# Nanobody swaps against an ArsR family transcriptional regulator

Target, an ArsR family transcriptional regulator or a domain of one: MNKEDVSGLAGLFSGSIAKILDFLLIHKGFDYSKTEIAENSGVGYKTLFDNWDKLKRYGLVKETRTIGRATLYTINQNSPIVKALKKSQHEIMFYDAEIVAQEQVEKGIVLEIKREEVQV

Starting nanobody (VHH): EVQLLESGGGLVQPGGSLRLSCAASGRTSSIAILAWFRQAPGKERELVSEIYSNGIIDYADSVKGRFTISRDNSKNTLYLQMNSLKPEDTAVYYCNALLWEGSKNSLYWGQGTLVTVSS

Folding the sequences together gives this model.
Amino acid sequence: MNKEDVSGLAGLFSGSIAKILDFLLIHKGFDYSKTEIAENSGVGYKTLFDNWDKLKRYGLVKETRTIGRATLYTINQNSPIVKALKKSQHEIMFYDAEIVAQEQVEKGIVLEIKREEVQV
Amino acid sequence: EVQLLESGGGLVQPGGSLRLSCAASGRTSSIAILAWFRQAPGKERELVSEIYSNGIIDYADSVKGRFTISRDNSKNTLYLQMNSLKPEDTAVYYCNALLWEGSKNSLYWGQGTLVTVSS
Repeated sequence: MNKEDVSGLAGLFSGSIAKILDFLLIHKGFDYSKTEIAENSGVGYKTLFDNWDKLKRYGLVKETRTIGRATLYTINQNSPIVKALKKSQHEIMFYDAEIVAQEQVEKGIVLEIKREEVQV
Repeated sequence: EVQLLESGGGLVQPGGSLRLSCAASGRTSSIAILAWFRQAPGKERELVSEIYSNGIIDYADSVKGRFTISRDNSKNTLYLQMNSLKPEDTAVYYCNALLWEGSKNSLYWGQGTLVTVSS
């Protein structure tokens, strides 16, 4: 089984901004209300509200549309800062996966690689 | 759980083409990102291309215009069409799936398929 639990930015950085960024980076191209971002990121709405100005300050999010009274936002894909954060998120996830694989070897667990069974 | 199985690697001359496939099975509805990575001998594994669940696609600069990622949701299969292959493209190519599961993320990897580009 080649499964590895990983964390992303939130594994290295404490705090709610890392959780918010992990959600938005993994779901780029979708837009969400602030309420939806808070819920999916696992942060409280007040915490999201308190940190929102910082996300705007660095151009990390952009408004897409308004539906009724809700404004929707997405990650700003064209930002050089966002591109660097995505690369960092990926490297952290990959590093976490490497640590898990090394721990499995140290426990003497022999990973059985399935050959062609997926086809049948 | 997700299982990934790559195929389509082989030996090809410079300028040639190959099409890699990755069959996904299991709980594929939770996949947020499908991707191809590659690792050349003595080098770090690098992202080649990725496709998000909403269809947004990213390519590494070194493969833009030559490689095309796509998927067929009816077959749960990810593809990488590789054209205008160069010796620098020689690597083991890995299929990768990132699942978003609330507060925890999971990566799944295939076994890899070898692509050799040599004259």

The site had three parts: a helical face bearing target D22, F23, I26 and H27, with M93 and F94 alongside; the K28 to F30 loop; and the N-terminal stretch from N2 to V6, which paired with the binder's CDR3 like a strand. Residues are numbered sequentially along each chain, not by an antibody scheme. All structures and binding effects here are model predictions, and experiments might show otherwise.

## The I26 face and K28

The binder bearing I33->M in CDR1 was predicted to stick to the target worse than the running best, at this point the starting design. Binder I33 had rested against target I26, and with methionine the complex could not be placed reliably. A compact, branched side chain may suit this spot better than a long, flexible one.

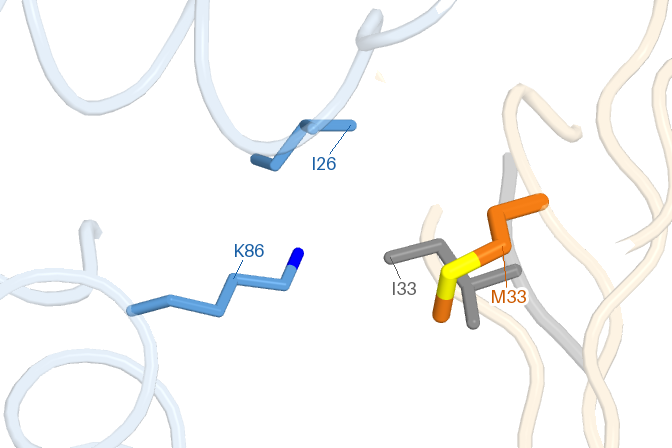
I33->M near target I26 and K86, with the old side chain gray, the new one orange and target residues blue. Here and below, any dashes link polar atoms that lie close in one sampled model; the description keeps to bonds found in a majority of the models.

Predicted binding of the D58->L variant, in CDR2, was impaired. Binder D58 had formed a salt bridge with target K28, which leucine cannot do. No dependable pose emerged, suggesting that the charge pair helped anchor CDR2.

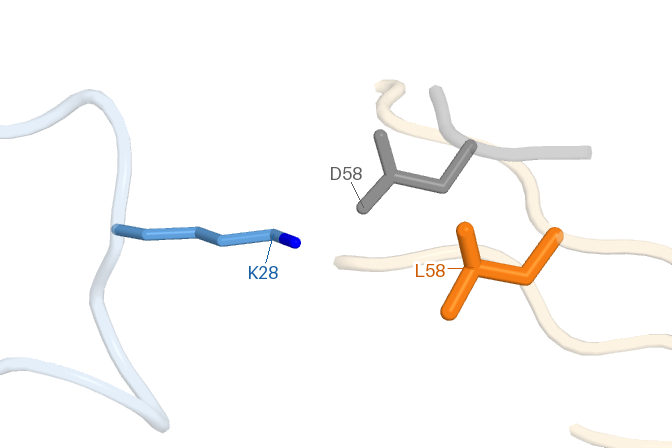
D58->L beside target K28.

## CDR3 and the target's N-terminus

Set against the running best, the L107->E candidate was computed to bind more weakly. Binder L107 had touched target V6 and made a backbone hydrogen bond with E4. Glutamate bonded to K3 instead and lay against V6 and M93, while binder S106 lost its bond to target D5 and W109 its backbone pairing with N2. A charge was probably unwelcome on this greasy patch.

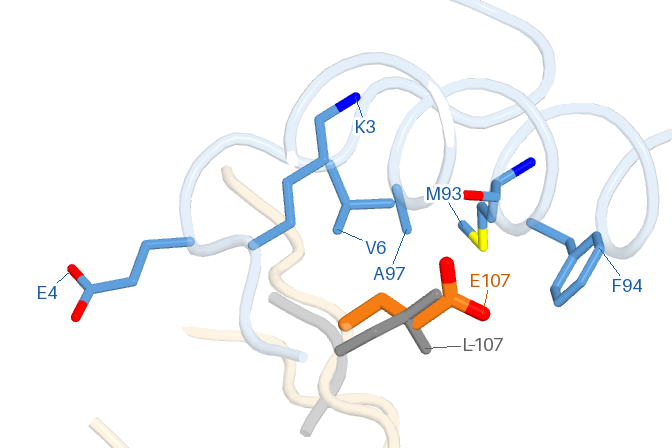
L107->E among target K3, E4, V6, M93, F94 and A97.

The binder bearing I56->G/L98->F/Y108->H was expected to stick far worse than the running best. These binder residues had touched target K28, the I26 and M93 pair, and K3, respectively. The variant had no trustworthy pose, and the blame could not be pinned on any one swap.

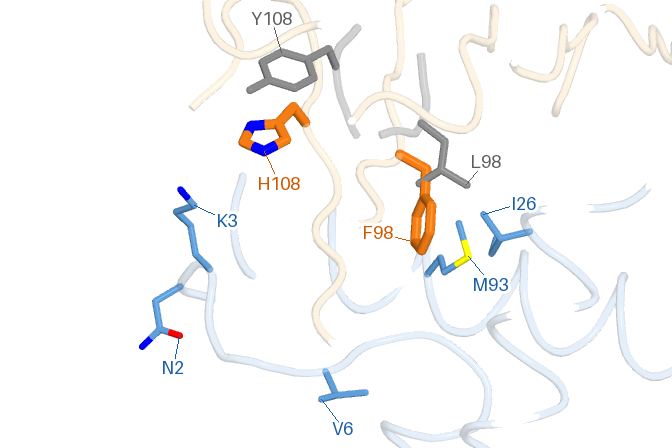
L98->F/Y108->H with target N2, K3, V6, I26 and M93.

## H27 and the loop beyond it

Modelled binding of the A32->S variant, in CDR1, was improved. Alanine had only grazed target I26 and H27, whereas serine hydrogen-bonded to H27, and binder W100 gained a bond to the backbone of target N40. The hydroxyl apparently supplied a polar partner with little added bulk. This candidate became the running best.

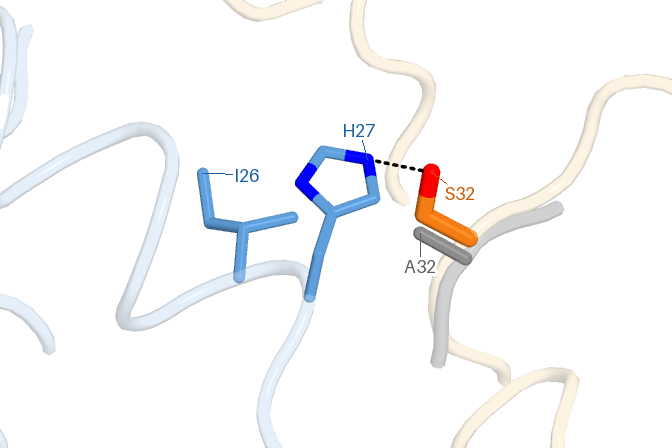
A32->S next to target I26 and H27.

Compared with that design, S32->N/D58->N/S106->N was predicted to bind much more weakly. It replaced the binder's partners for target H27, K28, and K3 and D5, and left the pose uncertain. Losing the charge at 58 fitted the earlier leucine result, but either other swap could have contributed.

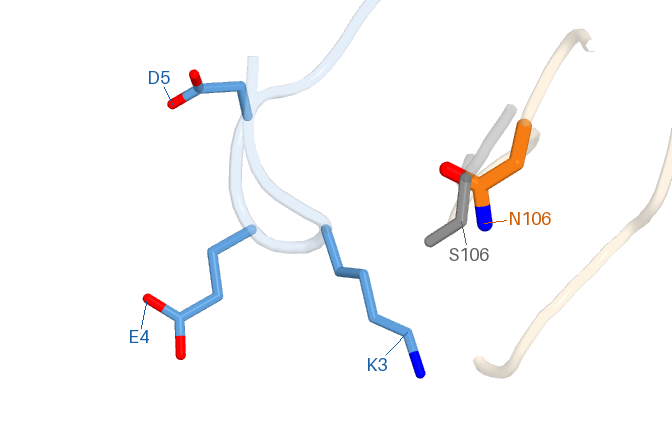
S106->N alongside target K3, E4 and D5.

The binder bearing N54->S in CDR2 was computed to stick far better than the running best. Serine kept asparagine's hydrogen bond to the target K28 backbone and its contact with F30, and also reached G29. Binder S53 now met F30 too, so the shorter side chain may have let the loops settle closer together. The swap was carried forward with S32.

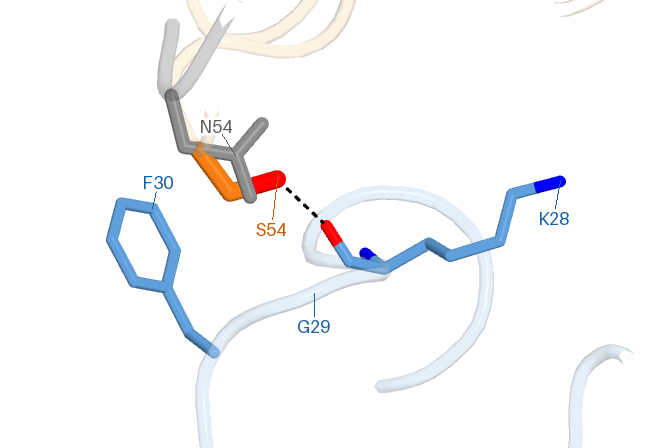
N54->S against target K28, G29 and F30.

## Side chains around V6, K28 and M93

For the L107->Y variant, predicted binding was essentially unchanged. Tyrosine kept the backbone bond to target E4 and the contact with V6, and extended to M93. The patch seemed to accept a large uncharged residue without rewarding it, and leucine stayed.

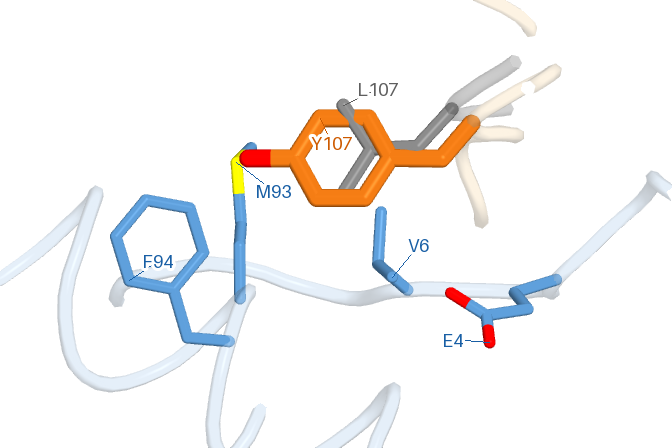
L107->Y with target E4, V6, M93 and F94.

The I56->S candidate and the running best were modelled to bind about equally. Binder I56 had leaned on target K28, while serine only brushed K28, G29 and Q77. That hydrophobic contact evidently counted for little.

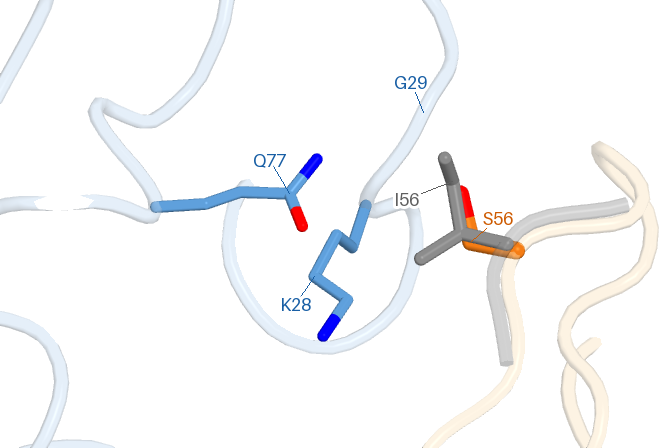
I56->S near target K28, G29 and Q77.

The binder bearing L98->A in CDR3 was predicted to stick worse than the running best. Leucine had spanned target I26 and M93, but alanine scarcely reached I26, probably leaving a hydrophobic gap. Binder N105 also lost a bond to the target S7 backbone. New bonds from binder S103 to the backbone of target N40 and G42 did not make up the difference.

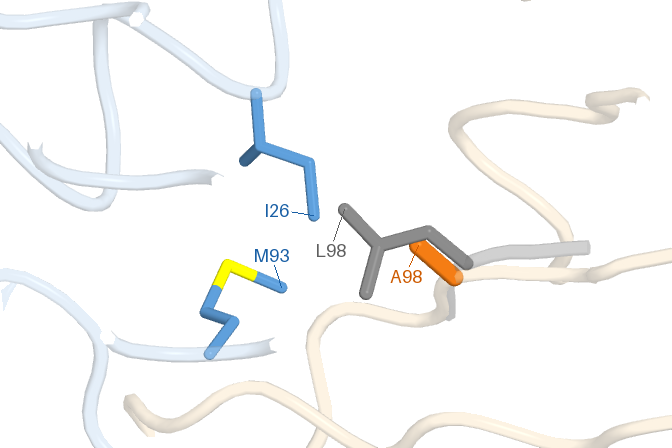
L98->A facing target I26 and M93.

Computed binding of the I56->W variant was about unchanged. Tryptophan kept the contact with target K28 and added Q77, while binder S53 lost touch with F30. With serine and tryptophan both tolerated, size seemed unimportant here.

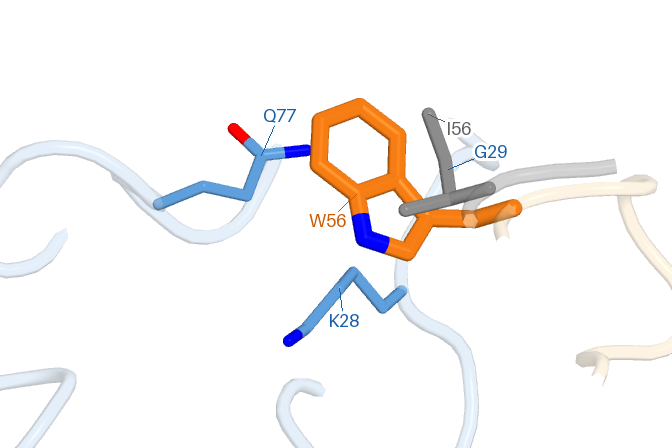
I56->W beside target K28, G29 and Q77.

Against the running best, I33->V/S53->G/L98->I was expected to bind about the same. Binder V33 still met target I26, and I98 still spanned I26 and M93, though G53 gave up most of the contact with F30. Branched aliphatic replacements appeared to preserve the hydrophobic center, at least in this combination. None was kept.

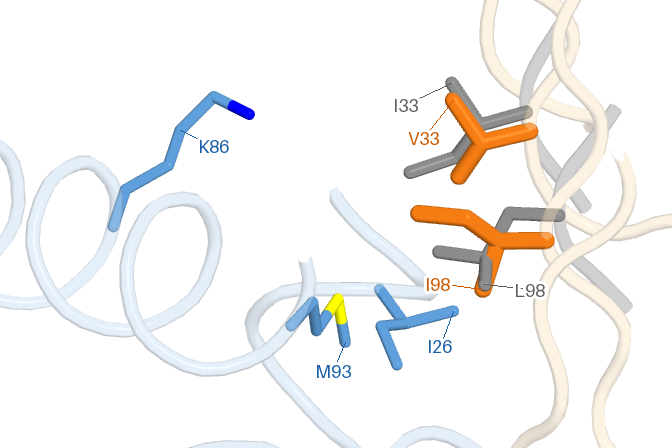
I33->V/L98->I around target I26, K86 and M93.

## The edges of CDR2 and CDR3

The binder bearing E50->W/D58->G/Y108->F was predicted to stick far worse than the running best. Binder E50 had lain at the fringe of target K86 and H90, D58 had paired with K28, and Y108 had touched K3. No reliable pose was found. The salt bridge was again removed, although tryptophan's bulk might also have interfered.

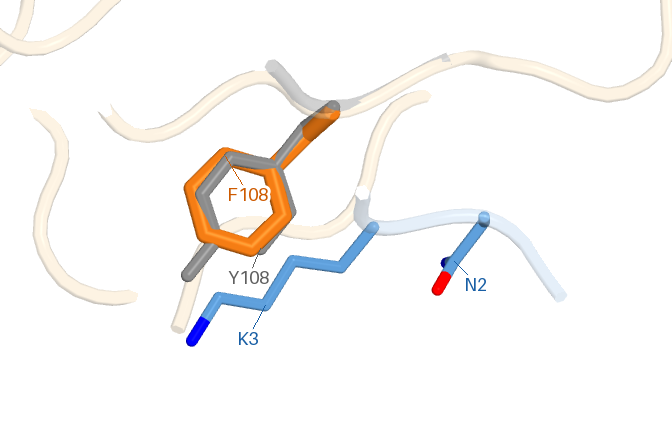
Y108->F near target N2 and K3, with the variant laid onto the earlier design's pose.

Modelled binding of the Y108->E variant was roughly unchanged. Glutamate lost tyrosine's contact with target K3 and found no lasting partner. Backbone bonds from binder N105 to target V6 and from L107 to E4 also went, while L107 reached M93 and S103 bonded to G42. The contacts did not clearly explain the even result, and tyrosine stayed.

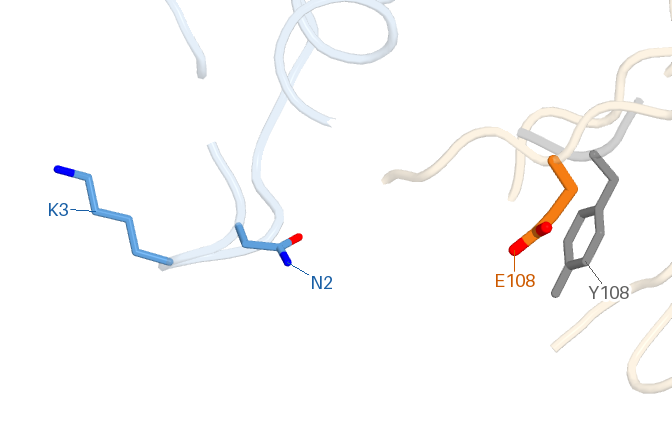
Y108->E by target N2 and K3.

The L98->V candidate was computed to bind about as tightly as the running best. Unlike alanine, valine still touched target I26 and M93, and binder N105 and L107 closed in on those residues, respectively. Backbone pairing with target N2 and E4 was lost. Valine seemed large enough for the hydrophobic patch, but was not adopted.

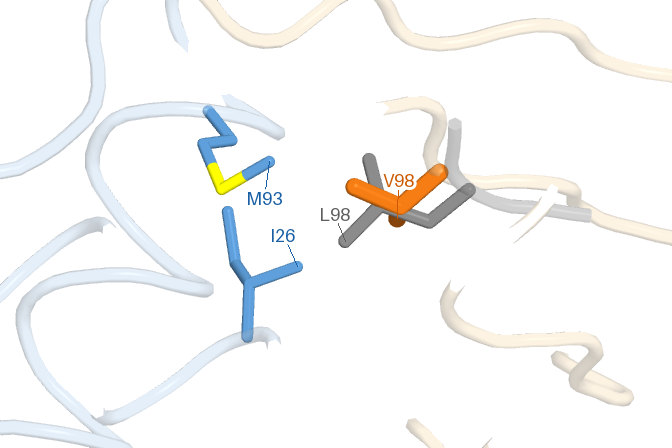
L98->V facing target I26 and M93.

The binder bearing S53->D/I56->Q/N105->I was predicted to stick better than the running best. Binder D53 stayed against target F30, and Q56 traded K28 for contact with G29 and a hydrogen bond to Q77. I105 kept the backbone bond and contact with V6, gave up the bond to S7, and reached I26 and M93. Binder S103 also bonded to the backbone of N40 and G42. Fuller hydrophobic cover and the Q77 bond were both plausible causes, but no swap was tested alone. All three were kept.

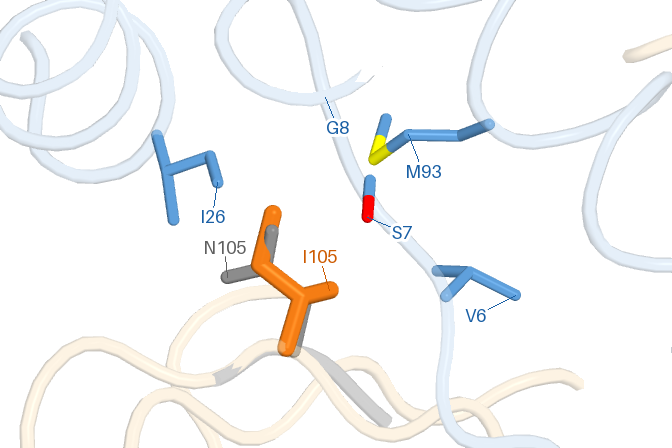
N105->I among target V6, S7, G8, I26 and M93.

## The whole interface

The best design overall carried A32->S/S53->D/N54->S/I56->Q/N105->I. It had a confidently modelled interface and was predicted to bind far better than the start.

Final nanobody: EVQLLESGGGLVQPGGSLRLSCAASGRTSSISILAWFRQAPGKERELVSEIYDSGQIDYADSVKGRFTISRDNSKNTLYLQMNSLKPEDTAVYYCNALLWEGSKISLYWGQGTLVTVSS

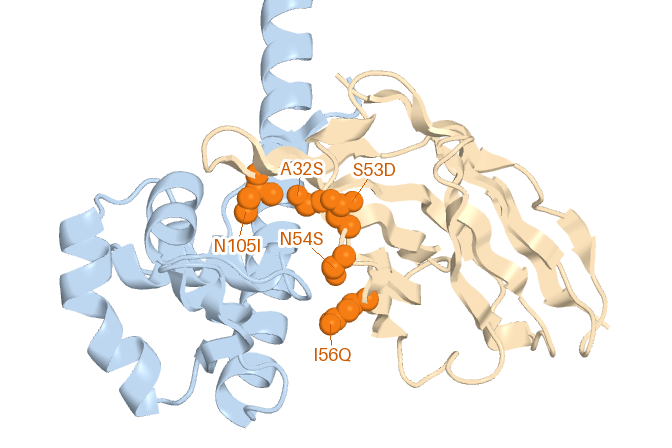
The final complex, with the target pale blue, the binder pale orange and side chains that differ from the start as orange spheres.

The predictions favored branched hydrophobic side chains around target I26 and M93: isoleucine or valine at binder 33, leucine, isoleucine or valine at 98, and possibly isoleucine at 105. Binder W100 covered target D22, F23, I26 and H27, and W109 met F94, though neither was varied.

Around that center, they favored serine at binder 32 for target H27, serine at 54 for the K28 to F30 loop, and aspartate at 58 for K28. Leucine or tyrosine suited 107, beside target V6, while 56 and 108 tolerated quite different side chains. The swaps to avoid, by these predictions, were methionine at 33, alanine at 98, glutamate at 107 and loss of the acid at 58.